# Fitting a nanobody to a cyanovirin-N domain

A tyrosine sits on a strand of this target, a cyanovirin-N domain-containing protein from the leotiomyceta fungi, offering a binder both an aromatic face and a hydroxyl group. It shares the site with a tryptophan, several charged side chains and a polar loop.

Target sequence: MHFQTLLPAAVLLLATTVQGAHITWKRHSTNTCNDSGGQWHQATPGQCNALSETDRAIEIYVDDRNCNFVAYANQGCTGAVQHKYHGRGCHDMRSNDWSLRMEC

Starting nanobody: QVQLQESGGGLEQPGGSLRLSCATSGVPFSLLNPGWYRQAPGKQRELVATFEDEETIRYADFVEGRFTISRDNAKNTVYLQMNGLRPEDTAVYYCHALLLNEATLRVYEYWGQGTQVTVSS

Residues are numbered sequentially along each chain, not by an antibody scheme, and the tyrosine is target Tyr61. All structures and binding effects described here were predicted by computation, and none was measured. A script chose the substitutions, and each mutant was compared with the baseline, the best design up to that point.

## The charged contacts of CDR2 and CDR3

Arg58Tyr, in the nanobody's CDR2 binding loop, scored far below the starting design. The arginine had formed a salt bridge with target Glu59 and hydrogen bonds to target Asn34 and the Thr32 backbone. Tyrosine, neutral and with a single hydroxyl, probably could not replace that network, and the mutant had no reliable predicted placement.

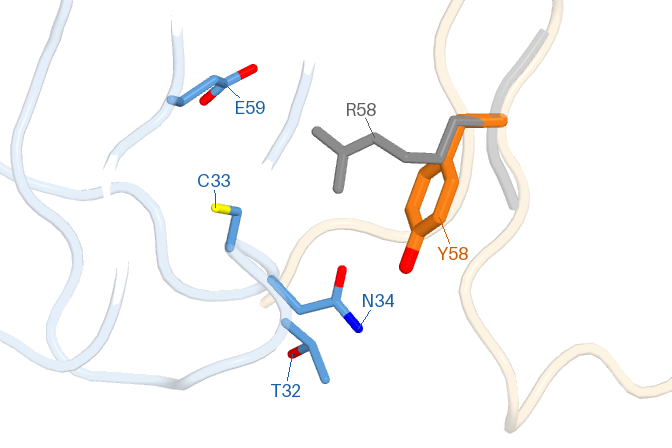
Arg58Tyr overlaid on the baseline pose, with the old side chain gray, the new one orange and target Thr32, Cys33, Asn34 and Glu59 blue. Each close-up shows one of several predicted models, with close polar atoms joined by dashes; a bond that most other predictions lack is treated as absent in the text.

Glu52Ser in CDR2, with Leu98Asp and Glu109Gln in CDR3, was predicted to impair binding severely. Binder Glu52 had sat near target Glu59, Leu98 against target Trp40 and Tyr61, and Glu109 in a salt bridge with target Lys26. No convincing complex emerged. A charge beside the aromatic rings and a lost ion pair were both plausible causes.

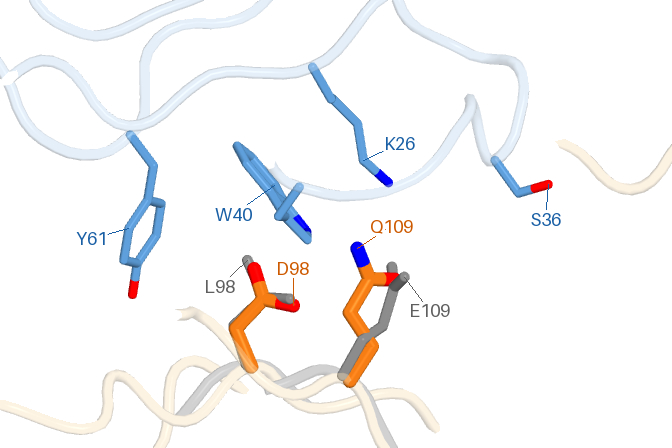
Leu98Asp and Glu109Gln overlaid on the baseline pose, near target Lys26, Trp40 and Tyr61.

## CDR3 along the target's strands

The predicted effect of Arg106Ala was positive, and this mutant became the baseline. Both side chains only grazed target Gln42, so the contacts did not explain the gain.

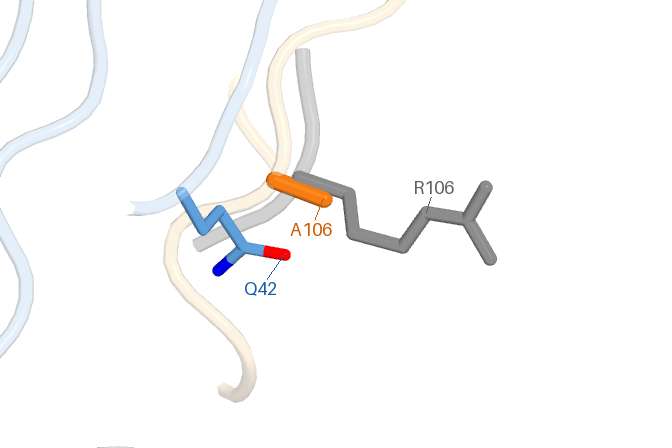
Arg106Ala beside target Gln42.

Thr104Val scored far below the new baseline. Exchanging a hydroxyl for a methyl preserved the backbone hydrogen bond to target Gln42, but neighboring contacts shifted. Binder Leu105 left target Val62 and gained a backbone hydrogen bond to Gln42, while binder Leu100 met target Tyr61. The loop may have settled less favorably, though these shifts hardly explained so large a drop.

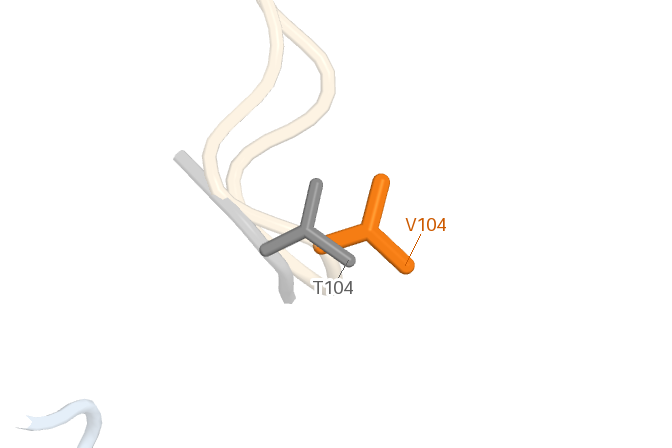
Thr104Val in close-up.

Val107Pro had a strongly negative predicted effect. The valine had nestled against target Thr24, Trp40 and Tyr61, whereas the mutant could not be placed with confidence. Proline restricts the backbone and removes its amide hydrogen, which may have distorted CDR3.

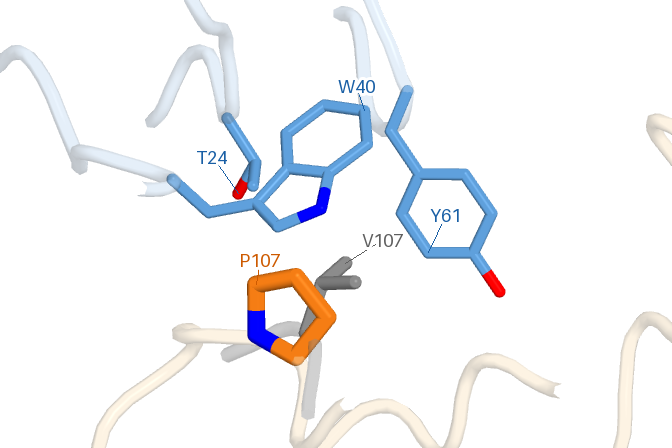
Val107Pro with target Thr24, Trp40 and Tyr61.

Together, Leu100Phe, Ala103Ile and Thr104Ser scored about level with the baseline and were not kept. The phenylalanine retained leucine's contact with target Val62 and added Tyr61, binder position 103 still had no steady partner, and the serine kept the backbone bond to target Gln42. Framework Arg45 also reached target Ser36, but the extra contacts brought no net gain.

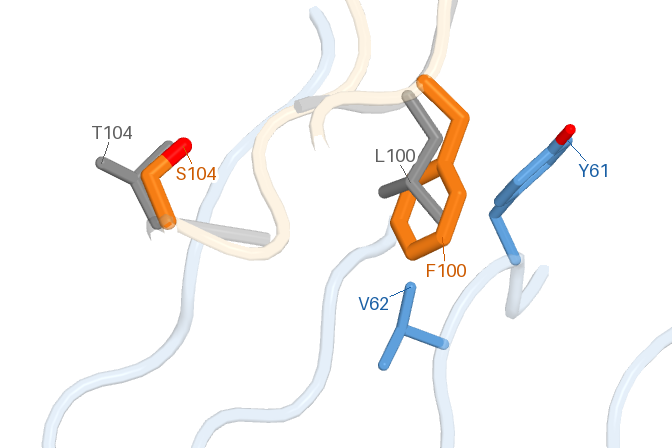
Leu100Phe and Thr104Ser with target Tyr61 and Val62.

Glu109Ser was predicted to impair binding greatly. The glutamate had paired with target Lys26 and leaned on Trp40, and without it no dependable binding mode was found. Serine probably lacked both the charge and the reach for this spot.

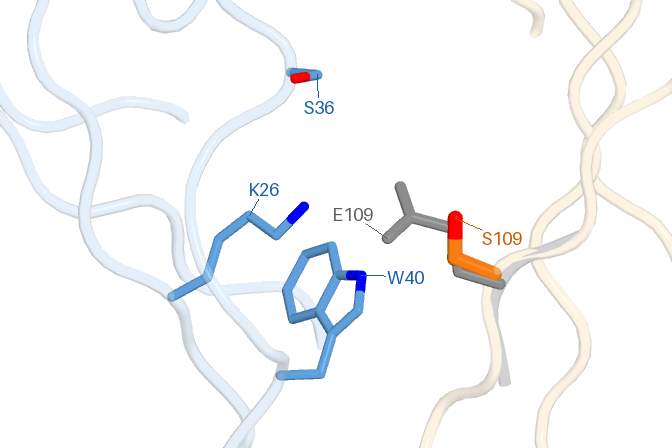
Glu109Ser overlaid on the baseline pose, near target Lys26, Ser36 and Trp40.

A mutant combining Ala106Gly, Val107Phe and Glu109Gln scored far below the baseline. Its placement was uncertain, leaving several suspects: glycine could have loosened the loop, phenylalanine could have crowded target Trp40 and Tyr61, and glutamine could not form the salt bridge with target Lys26.

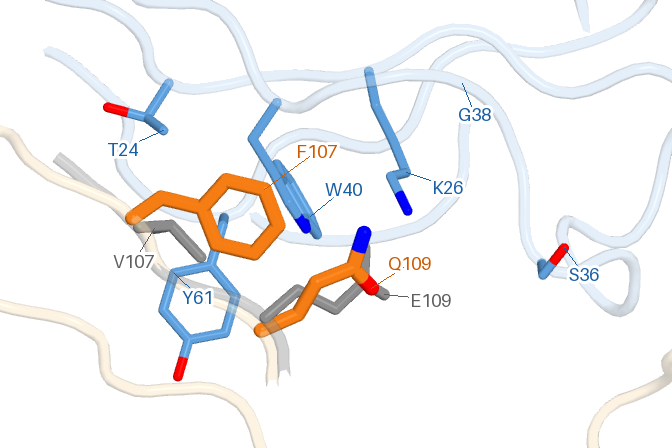
Val107Phe and Glu109Gln overlaid on the baseline pose, near target Thr24, Lys26, Trp40 and Tyr61.

For Val107Ile alone, the predicted effect was negative. Isoleucine touched the same target residues as valine, namely Thr24, Trp40 and Tyr61. A penalty for one extra carbon suggested that valine already filled the available space.

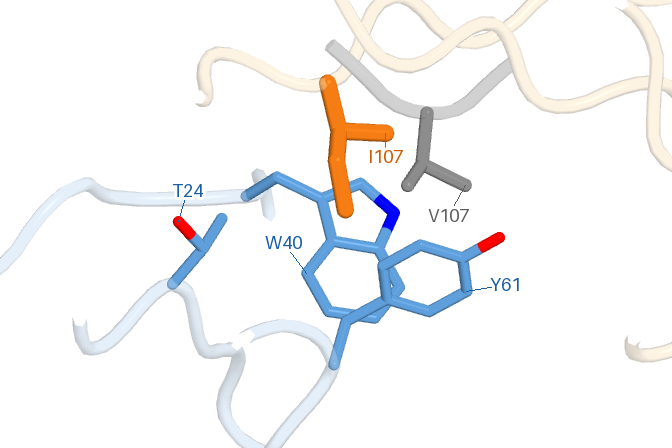
Val107Ile against target Thr24, Trp40 and Tyr61.

## Around target Tyr61 and Arg88

Asp53Trp, in CDR2, was predicted to improve binding and joined Arg106Ala in the baseline. The aspartate had only brushed target Arg88, while the tryptophan lay against both Arg88 and Tyr61. An indole offers a broad face to arginines and aromatic rings, which apparently outweighed the loss of binder Glu52's backbone hydrogen bond to Arg88.

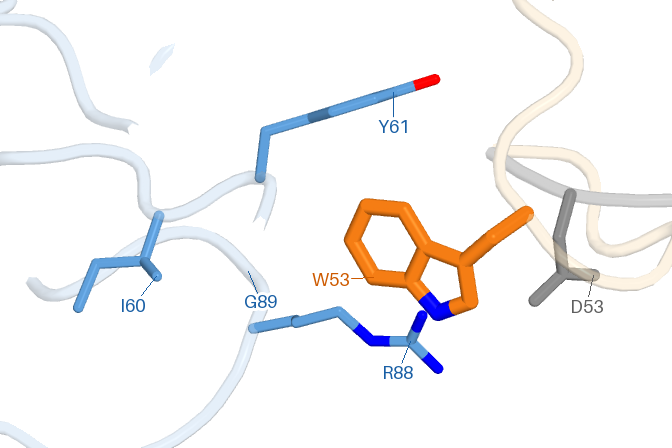
Asp53Trp with target Ile60, Tyr61, Arg88 and Gly89.

Trp53Thr, Leu100Tyr and Glu109His together had a large negative predicted effect. The original residues had supplied the packing against target Tyr61 and Arg88, a contact with Val62 and the salt bridge to Lys26. With all three altered and no trustworthy complex to inspect, the blame could not be divided.

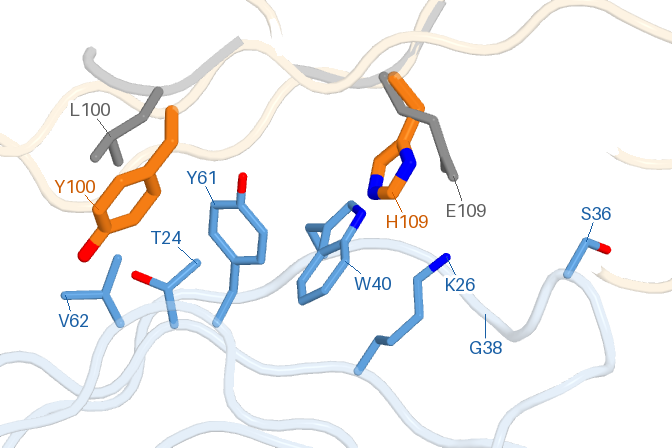
Glu109His and Leu100Tyr overlaid on the baseline pose, near target Lys26, Trp40, Tyr61 and Val62.

The combination of Trp53Glu, Glu54Tyr and Ala106Ser scored below the baseline. The salt bridge to target Arg88 moved from binder position 54 to 53, while the new tyrosine hydrogen-bonded to Arg88. In CDR3, Ser106 and the Leu105 backbone bonded to target Gln42, and Leu100 reached target Tyr61. These mostly polar gains may not have repaid the lost tryptophan packing.

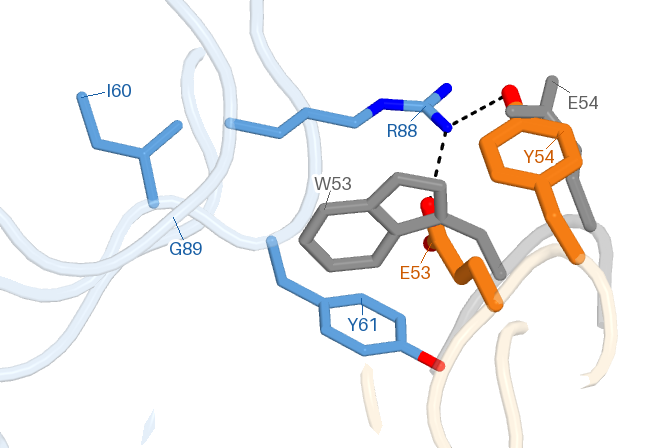
Trp53Glu and Glu54Tyr with target Ile60, Tyr61, Arg88 and Gly89.

Leu98Ile, Leu100Phe and Val107Ile, all in CDR3, were jointly predicted to impair binding. Binder Leu98 had rested on target Trp40 and Tyr61, but isoleucine scarcely reached Trp40. The phenylalanine added a contact with Tyr61, and position 107 kept its partners. Because Val107Ile had already been unfavorable alone, the thinner packing at 98 was only a possible contributor.

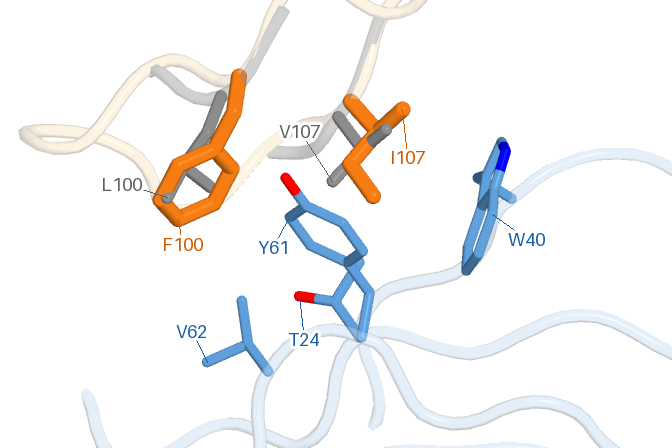
Val107Ile and Leu100Phe with target Thr24, Trp40, Tyr61 and Val62.

## The strand from target Glu59 to Val62

Asn33Asp in CDR1, with Glu52Arg and Glu54Ala in CDR2, scored above the baseline, and all three were carried forward. Binder Glu52 had held a negative charge close to target Glu59. Arginine turned that likely repulsion into a salt bridge and also lay against target Tyr61, as binder Leu100 now did. The aspartate kept asparagine's hydrogen bond to Tyr61, while the alanine gave up a salt bridge to target Arg88. The charge reversal was an appealing explanation, but no mutant isolated it.

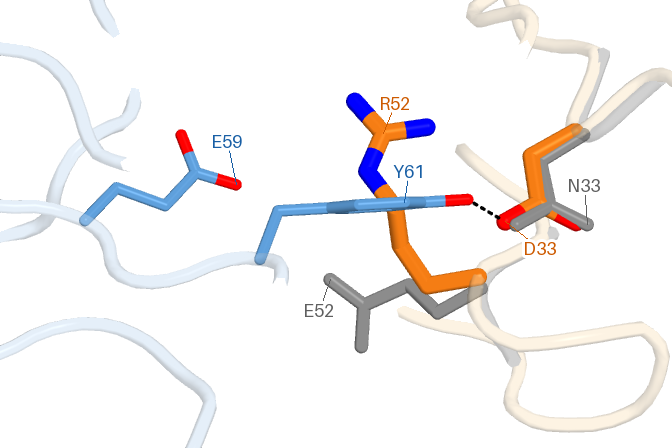
Glu52Arg and Asn33Asp with target Glu59 and Tyr61.

The predicted effect of Asp33Asn, Arg52Met and Trp53Asp was strongly negative. The asparagine still bonded to target Tyr61, but binder positions 52 and 53 both lost hold of that residue, and the salt bridge to target Glu59 disappeared. They engaged target Arg88 instead, methionine through a backbone hydrogen bond and aspartate through a salt bridge, which seemed a poor exchange.

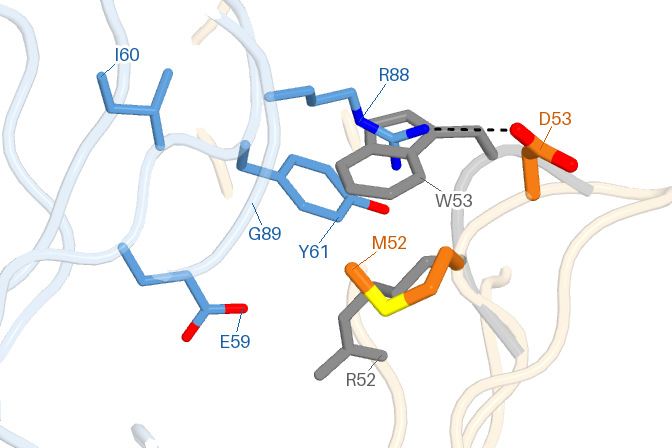
Trp53Asp and Arg52Met near target Glu59, Tyr61 and Arg88.

With Leu98Glu, Leu105Glu and Val107Pro in CDR3, the nanobody scored far below the baseline. The original side chains had covered target His22, Thr24, Trp40, Tyr61 and Val62, and the mutant found no credible fit. Burying two carboxylates there would probably be costly, and the proline had already been damaging alone.

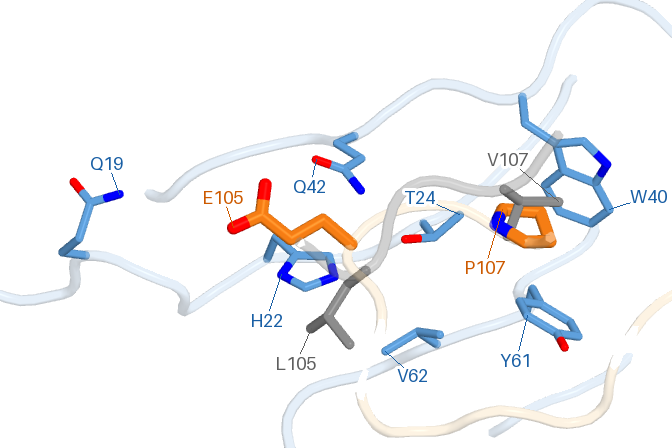
Leu105Glu and Val107Pro near target His22, Thr24, Trp40, Tyr61 and Val62.

Arg52Met and Trp53Asp, this time with Thr104Ser, were predicted to impair binding sharply. The serine preserved the backbone bond to target Gln42, but the CDR2 pair again lost its contacts with target Glu59 and Tyr61. Methionine made a backbone bond to target Arg88, which the new aspartate only skimmed. Binder Asp33 gained a salt bridge to Arg88 and binder Arg58 a hydrogen bond to the target Cys33 backbone, apparently too little to compensate.

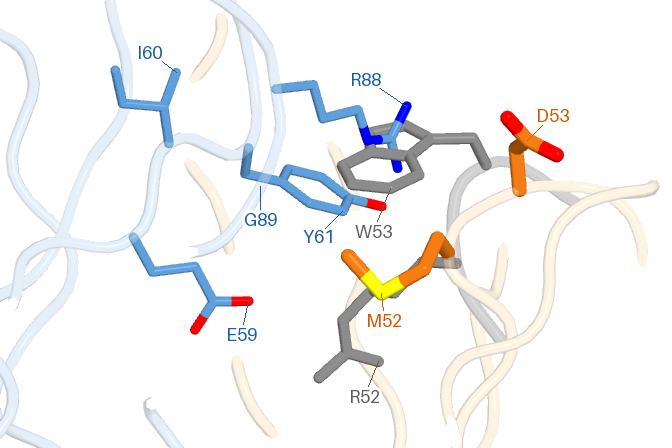
Trp53Asp and Arg52Met with target Glu59, Ile60, Tyr61, Arg88 and Gly89.

Asp33Ser, in CDR1, scored below the baseline. Serine still hydrogen-bonded to target Tyr61, but binder Trp53 lost its bond to that residue's backbone while gaining contacts with target Glu59 and Gly89. Binder Leu100 also left Tyr61, and framework Gln44 lost its bond to target Ser29. Aspartate may have helped hold the surrounding interface in position.

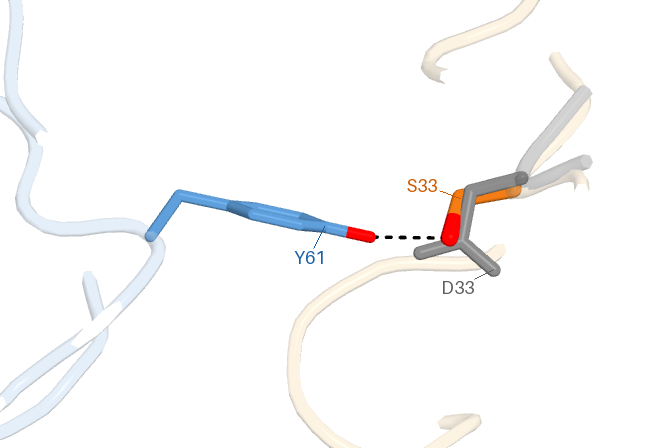
Asp33Ser beside target Tyr61.

## The interface as a whole

The best design carried Asn33Asp, Glu52Arg, Asp53Trp, Glu54Ala and Arg106Ala. It scored far above the starting nanobody, and its interface was predicted with confidence.

Final sequence: QVQLQESGGGLEQPGGSLRLSCATSGVPFSLLDPGWYRQAPGKQRELVATFRWAETIRYADFVEGRFTISRDNAKNTVYLQMNGLRPEDTAVYYCHALLLNEATLAVYEYWGQGTQVTVSS

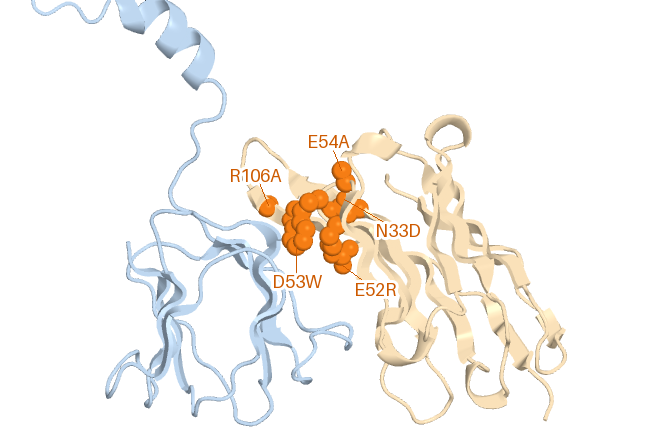
The final complex, with the target pale blue, the binder pale orange and side chains that differ from the start as orange spheres.

The predictions favored a binder that surrounded target Tyr61. From CDR3, that meant leucine at 98 and a compact valine at 107, both also touching target Trp40, with leucines at 100 and 105 over target Val62. From the other loops, it meant tryptophan at 53, against target Tyr61 and Arg88, and aspartate in preference to serine at 33.

Around this core, they favored glutamate at binder position 109 for target Lys26, arginine at 58 for hydrogen bonds to target Thr32 and Asn34, and, on the evidence of combined substitutions, arginine at 52 for target Glu59. Alanine was preferred to arginine at 106, and a small hydroxyl-bearing residue suited 104. The framework residues lying against target Ser29 and Asn34 to Ser36 were never varied.

The changes to avoid, by these predictions, were proline or extra bulk at 107, valine at 104, loss of the charged side chains at 58 and 109, and probably acids in place of the CDR3 leucines or the tryptophan at 53.